# Fitting a minibinder to a PII-like signaling protein

The surface this binder covers is a leucine-rich helical segment, its neighboring loops and a nearby helix bearing arginine and histidine. It belongs to a PII-like signaling protein from Spirosoma.

The target sequence: MPTLHKSELGKLRIYLTPTDKLPAPGLLGRLLGKPLARELIHRAKAAGILHATIHHSQYGYTNRGALQDDHPEQGNPRLNIYVELIDHKDALEAFCQQQYALLQHKTMVYKAAEHWSFRDTPTPSLITDYS

The starting design, a helical minibinder of 94 residues: SPDLAELLRLIGERLYEALSSEQPDFAEFKNKVLTEGASILERIRNNPRAKEELIREIEIAIENIDEDPEDEEDREYARGIRDLLEALLRVLNQ

Co-folded model of the target and the binder:
């Protein structure tokens, strides 16, 4: 019978906007840089982070700022999104330290969680023990 | 310069619009910037200080473009950005 296995993981949400970019020299560089959210996904994958996803919002605000609403066809460049990373806390902390240049001014929220999985593969036994 | 700030705003808005599409069209992005920004670019071209500042910013941006991205989407993005920047230089140097 399958048994529910539970283990500790954490969730880290990194809040951004769609127009946040990788740092680059110059005014045009900062405007035309690679999208930060997509780059964080690629860096998380390279670091072996278990799960990484981008999440969009329809309505809200961050940092006590102005309310933002999504535009059905064009979106809203000021409407917050977040990157969610899921792994052991130590791995997430190490990732944040490694990415300090990108994350130093970002709102980040960590939450402990449980990872649930069914485990139903018993260790195969020897069919016959002749010893 | 207010003209430079206006141009940067236009570029940012059109880039966001392009990136919000499932299949970004960077040729359309470039064409919109050049068309909608034509009068702004003319004013900048006729202002030697603003022109030199914009050319310098373009050269910095071109130098910072990743020349050999591993991902095809990153390559398309870099090419689209380079195409715009080179087109802007051509307009400024008329």
């Amino acid at each position: 019978m399958p048994t529910l296995h539970k283990s500790e993981l954490g969730k880290l949400r990194i809040y951004l906007t769609p127009t946040d970019k990788l740092p680059a020299p110059g005014l045009l560089g900062r405007l035309l840089g690679k999208p930060l959210a997509r780059e964080l996904i690629h860096r998380a994958k390279a670091a072996g982070i278990l799960h990484a996803t981008i999440h969009h919002s329809q309505y809200g605000y961050t940092n006590r700022g102005a309310l933002q609403d999504d535009h059905p066809e064009q979106g809203n460049p000021r409407l917050n999104i977040y990157v969610e990373l899921i792994d052991h806390k130590d791995a997430l902390e190490a990732f944040c330290q490694q990415q300090y240049a990108l994350l130093q001014h970002k709102t980040m929220v960590y939450k402990a969680a449980e990872h649930w999985s069914f485990r139903d593969t018993p260790t195969p036994s020897l069919i016959t023990d002749y010893s | 310069s207010p003209d430079l700030a206006e141009l940067l705003r236009l570029i940012g808005e059109r880039l966001y619009e392009a990136l919000s599409s499932e299949q970004p069209d960077f040729a359309e992005f470039k064409n919109k910037v050049l068309t909608e920004g034509a009068s702004i670019l003319e004013r900048i071209r006729n202002n030697p200080r603003a022109k030199e500042e914009l050319i310098r910013e373009i050269e910095i941006a071109i130098e910072n473009i990743d020349e050999d991205p591993e991902d095809e989407e990153d390559r398309e993005y870099a090419r689209g950005i380079r195409d715009l920047l080179e087109a802007l230089l051509r307009v400024l140097n008329q």

All structures and changes in binding here come from computation, not experiment. Each trial makes substitutions in the parent sequence, the best design up to that point.

## 1. What happens with E17H/L19V?

On the binder's first helix, Glu17 grazes target Gln74 and Leu19 grazes target Pro35. The modelled interaction stays about the same, so the parent sequence stands. His17 hydrogen-bonds to the backbone of target Glu73, while Val19 has no lasting contact. Neither original touch seems to matter much.

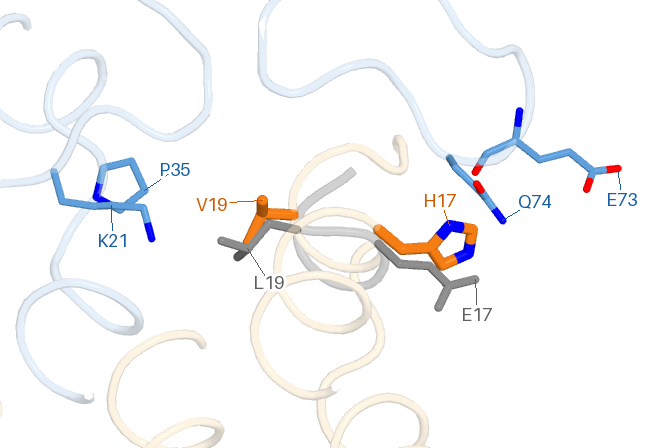
E17H/L19V near target Lys21, Pro35, Glu73 and Gln74, with old side chains in gray, new ones in orange and target residues in blue. Each close-up shows one of several predicted models, with close polar atoms joined by dashes; the text counts only contacts that most of the models share.

## 2. How does the loop respond to P69Q/E70P?

Binder Pro69 and Glu70 sit in a loop, with no steady hold on the target. The variant is expected to be a stronger binder and becomes the parent sequence. Gln69 hydrogen-bonds to target Lys34, which proline's side chain cannot do. Pro70 makes no persistent contact here but may stiffen the loop.

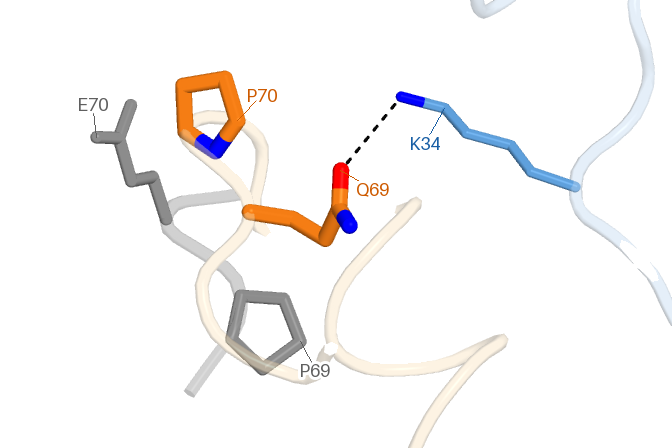
P69Q/E70P beside target Lys34.

## 3. What does A61P/Y77Q do?

Binder Ala61, in helix 3, brushes target Leu28 and Gly29. Tyr77, in helix 4, hydrogen-bonds to the backbone of target Leu32 and Gly33 and rests on Pro35. The pair is predicted to destabilize the complex greatly and is dropped. Pro61 meets target Gly29, but Gln77 only skims the tyrosine's partners. Losing the ring and putting proline in a helix are both plausible causes.

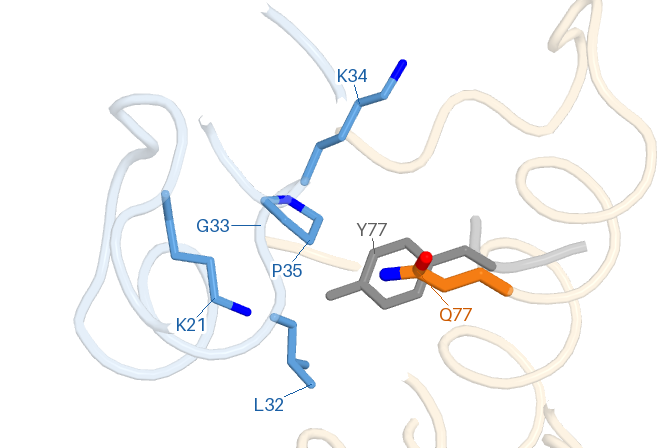
Y77Q with target Lys21, Leu32, Gly33, Lys34 and Pro35.

## 4. How does helix 1 take I11R/Y16F?

Binder Ile11 lies against target Leu31. Tyr16 contacts target Pro18, Asn76 and Pro77, and hydrogen-bonds to the Asn76 backbone. The modelled interaction gets far weaker, and the variant is discarded. No reliable pose emerges, but chemistry suggests two costs: arginine brings charge to a greasy contact, and phenylalanine lacks tyrosine's hydroxyl.

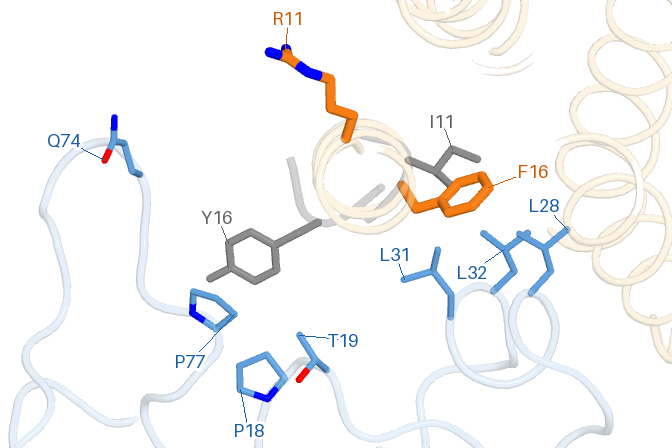
I11R/Y16F laid onto the earlier design's pose, near target Pro18, Leu31 and Pro77.

## 5. What comes of E6A/I62M?

Neither binder Glu6, in helix 1, nor Ile62, in helix 3, steadily touches the target. Predicted binding is essentially unchanged, and the parent sequence stays. The new residues also remain off the interface, which probably explains the tolerance, although nearby contacts with target Leu28 shuffle.

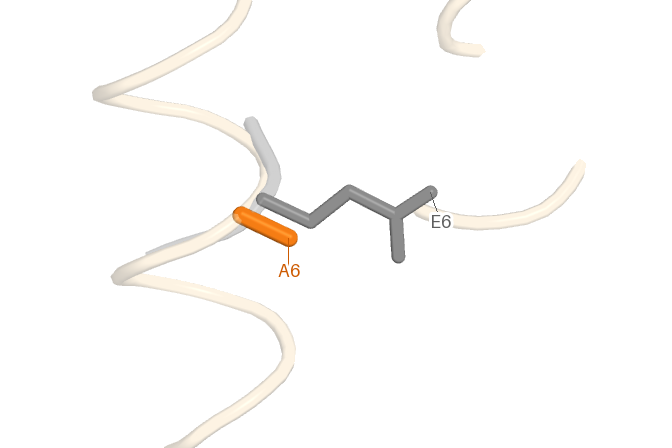
E6A, with no target residue close enough to draw.

## 6. Where does I58M/E73D lead?

Binder Ile58, in helix 3, leans on target Leu28, and binder Glu73, in helix 4, forms a salt bridge with target Arg38. This variant is expected to be a much weaker binder and is set aside. Met58 still meets the leucine, but Asp73, one carbon shorter than glutamate, hardly reaches the arginine. Lost reach may be part of the cost.

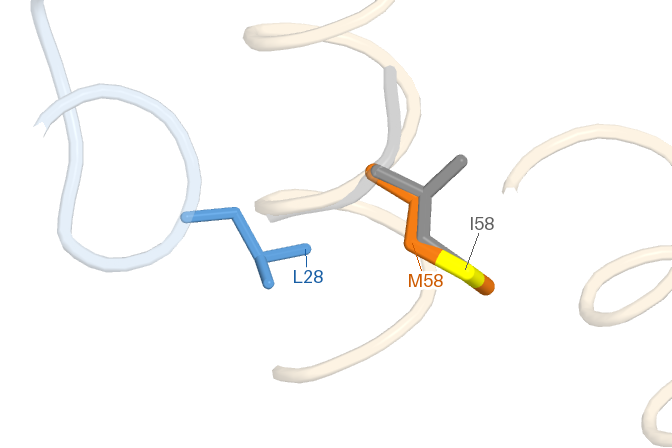
I58M next to target Leu28.

## 7. What is the effect of E57R/D74A?

Binder Glu57, in helix 3, hydrogen-bonds to the backbone of target Leu27 and lies against Leu27 and Leu28. Asp74, in helix 4, pairs with target Arg38 and hydrogen-bonds to His42. The substitutions are predicted to destabilize the complex severely and are not kept. There is no trustworthy pose to inspect, but swapping two acids for arginine and alanine plausibly suits this positively charged surface poorly.

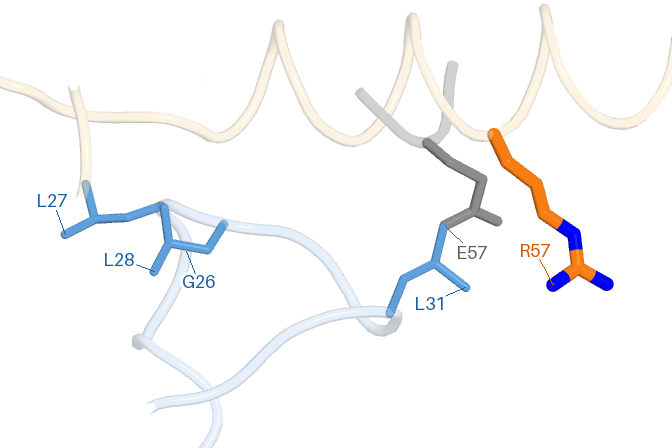
E57R with target Gly26, Leu27, Leu28 and Leu31.

## 8. How does E57W/I58Y fare?

Binder Glu57 and Ile58 both touch target Leu28, and Glu57 also holds Leu27. The modelled interaction weakens drastically, so the parent sequence remains. Again the pose is uncertain. Two large rings side by side may crowd the leucines, though neither can be blamed individually.

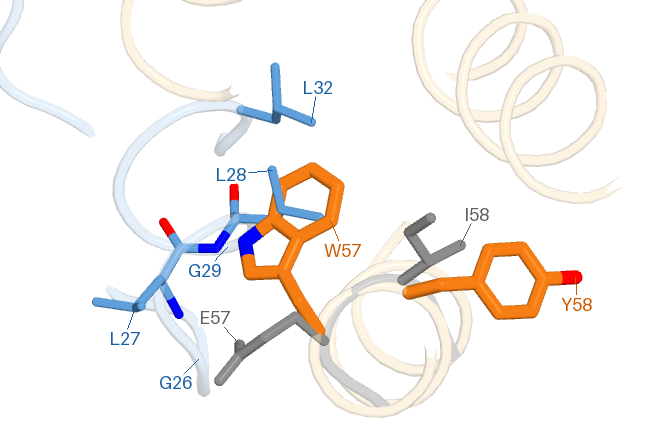
E57W/I58Y laid onto the earlier design's pose, near target Leu27, Leu28 and Leu32.

## 9. What follows from G12R/E73D?

Binder Gly12, in helix 1, just touches target Leu31, while binder Glu73 bridges to target Arg38. A weaker binder is expected, and the pair is rejected. Arg12 lies along the leucine, but Asp73 again falls short of the arginine. Binder Asp74 picks up target Lys34, as it also does in trial 6, evidently without making up the loss.

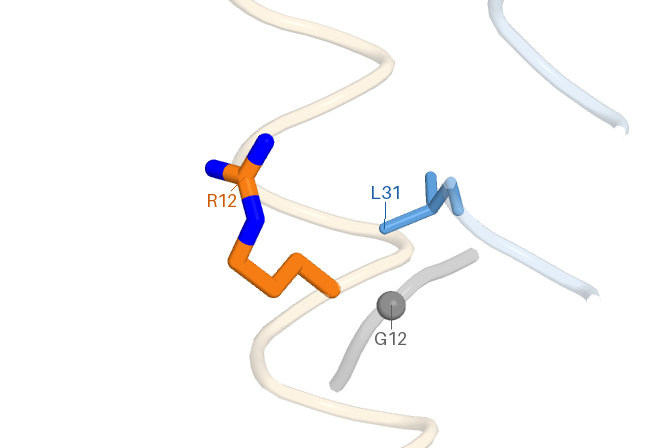
G12R beside target Leu31.

## 10. What does L15M/A61S change?

Binder Leu15, in helix 1, sits against target Leu32, and Ala61 lightly touches target Leu28 and Gly29. The modelled interaction gets weaker, and neither substitution is retained. Ser61 hydrogen-bonds to the target's Gly29 backbone, but Met15 only grazes Leu32, and binder Leu85 loses that partner too. Looser hydrophobic packing likely outweighs the new bond.

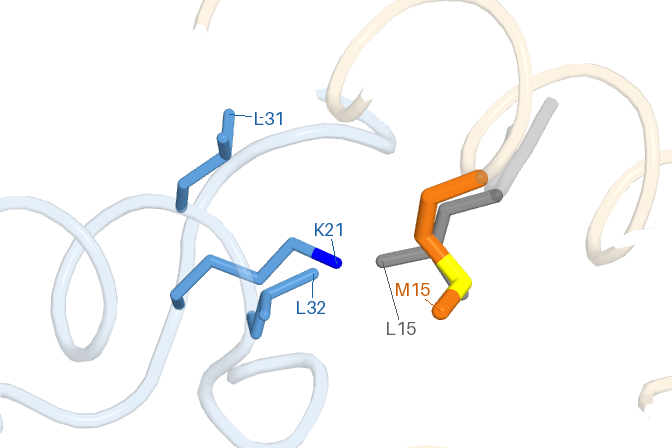
L15M with target Lys21, Leu31 and Leu32.

## 11. How does D71Y/D74P play out?

Binder Asp71, in the loop, and Asp74 both form salt bridges with target Arg38, and Asp74 also bonds to His42. The change is predicted to destabilize the complex and is dropped. Tyr71 settles against target His42 and Lys45, and Pro74 against His42. These contacts seem a poor trade for two charge pairs.

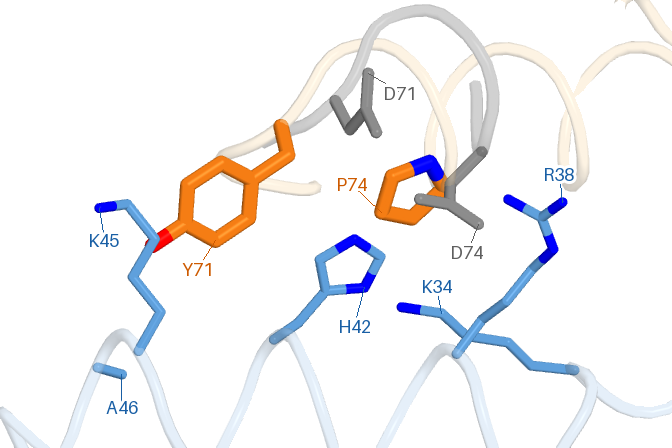
D71Y/D74P near target Arg38, His42 and Lys45.

## 12. What about I60L/D74P?

Binder Ile60, in helix 3, rests on target Pro25, while Asp74 engages target Arg38 and His42. The result is expected to be a far weaker binder, leaving the parent sequence in place. Leu60 keeps its contact and Pro74 meets the histidine, but the arginine loses its bridges to both binder positions 71 and 74. Suspicion falls on the proline, which may also distort helix 4.

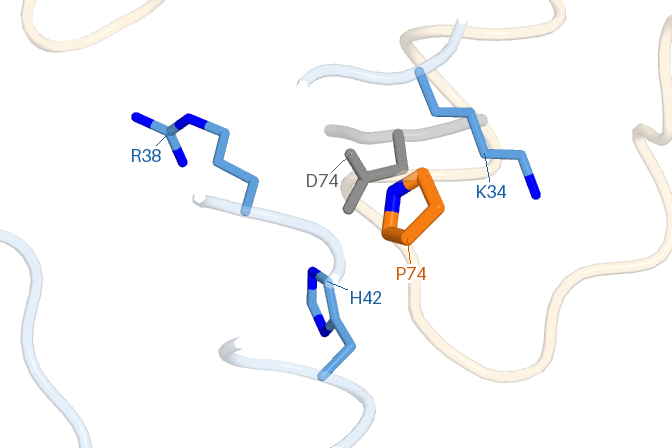
D74P with target Lys34, Arg38 and His42.

## 13. What does D71T/E73Y bring?

Binder Asp71 and Glu73 each make a salt bridge to target Arg38. Replacing them is predicted to stabilize the complex, and this becomes the parent sequence. Thr71 only brushes target Arg38 and His42, while Tyr73 lies against the arginine. An aromatic face can suit arginine's flat, charged tip, and with binder Asp74 still supplying a countercharge, the other acids may be dispensable.

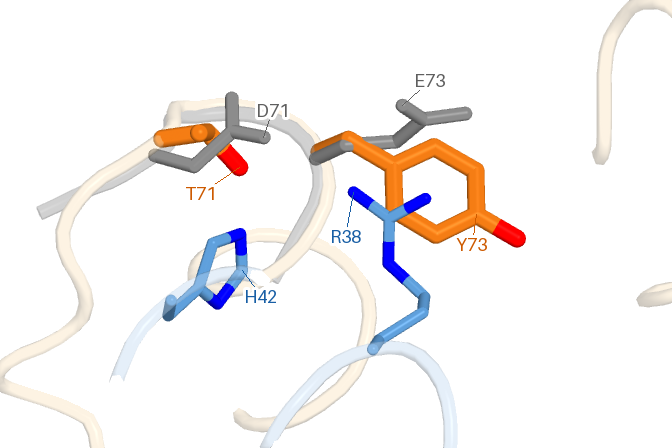
D71T/E73Y near target Arg38 and His42.

## 14. How does helix 4 respond to Y73Q/D74E?

Binder Tyr73 covers target Arg38, and Asp74 bridges to it while bonding to His42. The modelled interaction becomes much weaker, so both residues stay as they are. Gln73 hydrogen-bonds to the arginine but offers no ring. The longer Glu74 keeps the histidine, yet pairs with target Lys34 instead and approaches the like-charged target Glu39. Placement of the charge appears to matter.

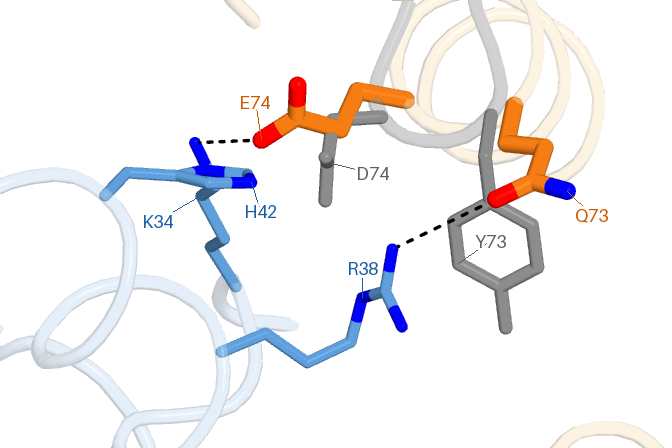
Y73Q/D74E with target Lys34, Arg38 and His42.

## 15. What happens with P70L/T71H?

In the current parent sequence, loop residue Pro70 rests on target His42, and Thr71 skims target Arg38 and His42. This pair is predicted to destabilize the complex sharply and is not adopted. Neither new residue holds the target, binder Gln69 stops packing against target Lys34, and Asp74 leaves Arg38 for that lysine. A change in loop shape could explain the spreading disruption.

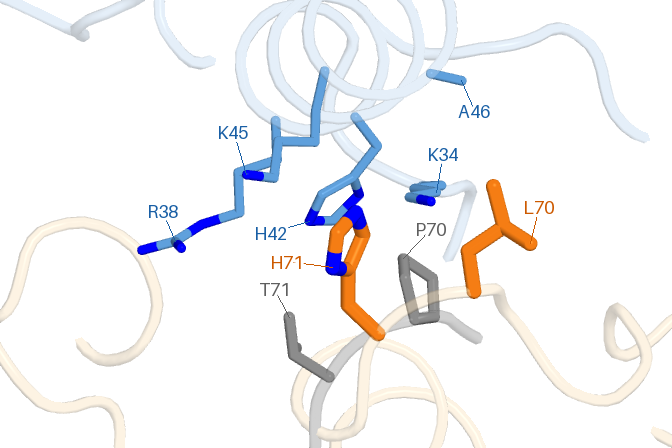
P70L/T71H near target Lys34, Arg38 and His42.

## 16. What is the effect of L19E/I81M?

Binder Leu19 makes glancing contact with target Pro35, and Ile81, in helix 4, presses on target Leu32. The modelled interaction gets stronger, and both substitutions enter the parent sequence. Glu19 forms a salt bridge with target Lys21, while Met81 maintains the leucine contact. Binder Tyr77 also bonds to Lys21, giving up the Leu32 backbone. Engaging the lysine is a likely benefit, though methionine may contribute.

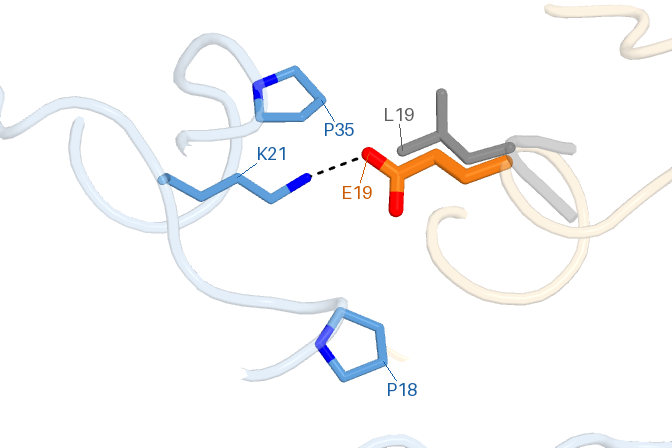
L19E with target Pro18, Lys21 and Pro35.

## 17. Where does L8V/E57Y lead?

Binder Leu8, in helix 1, touches target Leu27, Leu28 and Leu31. Glu57 contacts the first two and bonds to the Leu27 backbone. The variant is expected to bind about as well as the parent sequence, which is kept. Val8 reaches only Leu27, while Tyr57 spreads over target Gly26, Leu27 and Leu28. The ring may offset the lost packing, and that backbone bond appears replaceable.

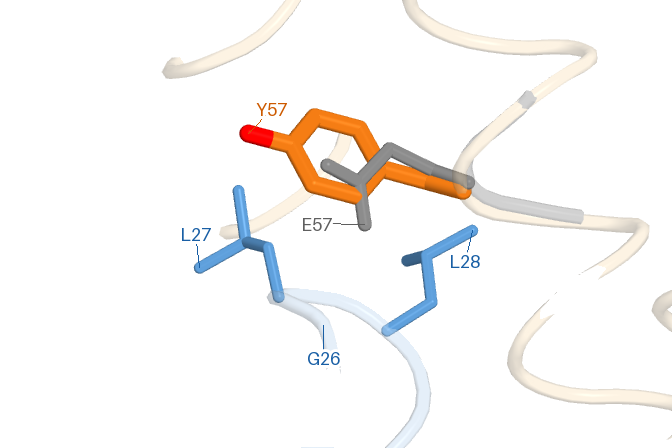
E57Y with target Gly26, Leu27 and Leu28.

## What this target wants

The best design comes from trial 16 and carries L19E/P69Q/E70P/D71T/E73Y/I81M. It is expected to be a far stronger binder than the starting design, and its interface is predicted with confidence.

Its sequence: SPDLAELLRLIGERLYEAESSEQPDFAEFKNKVLTEGASILERIRNNPRAKEELIREIEIAIENIDEDQPTEYDREYARGMRDLLEALLRVLNQ

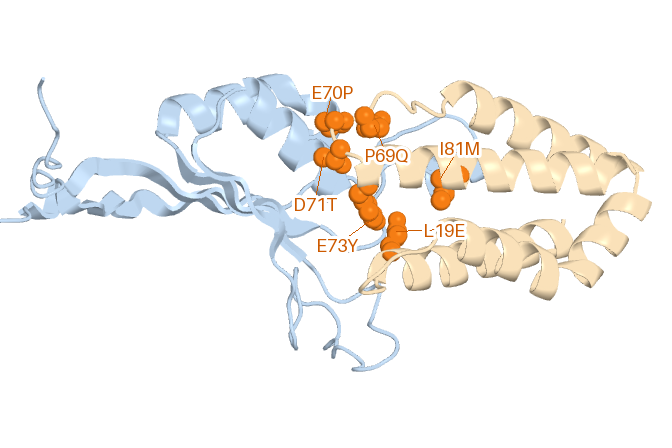
The final complex, with the target in pale blue, the binder in pale orange and side chains that differ from the start as orange spheres.

The predictions favor hydrophobic side chains at binder positions 8, 11, 15, 81 and 85 against target Leu27, Leu28, Leu31 and Leu32. Binder Glu57 and Ala61 border this patch, while Ile60 and Asn64 meet target Pro25. Tyrosines at binder positions 16 and 77 combine ring packing with hydrogen bonds to the target's backbone.

Around that core, the predictions favor well-placed partners for the target's basic residues: binder Glu19 for Lys21, Gln69 for Lys34, and Tyr73 with Asp74 for Arg38. Binder Pro70 rests on target His42.

Because substitutions come in pairs, the cautions are tentative. The predictions argue against replacing binder Asp74, even with glutamate, or giving up Tyr16 or Tyr77. They also disfavor arginine at binder positions 11 and 57, aspartate at 73, adjacent bulky rings at 57 and 58, and proline at the helical positions 61 and 74.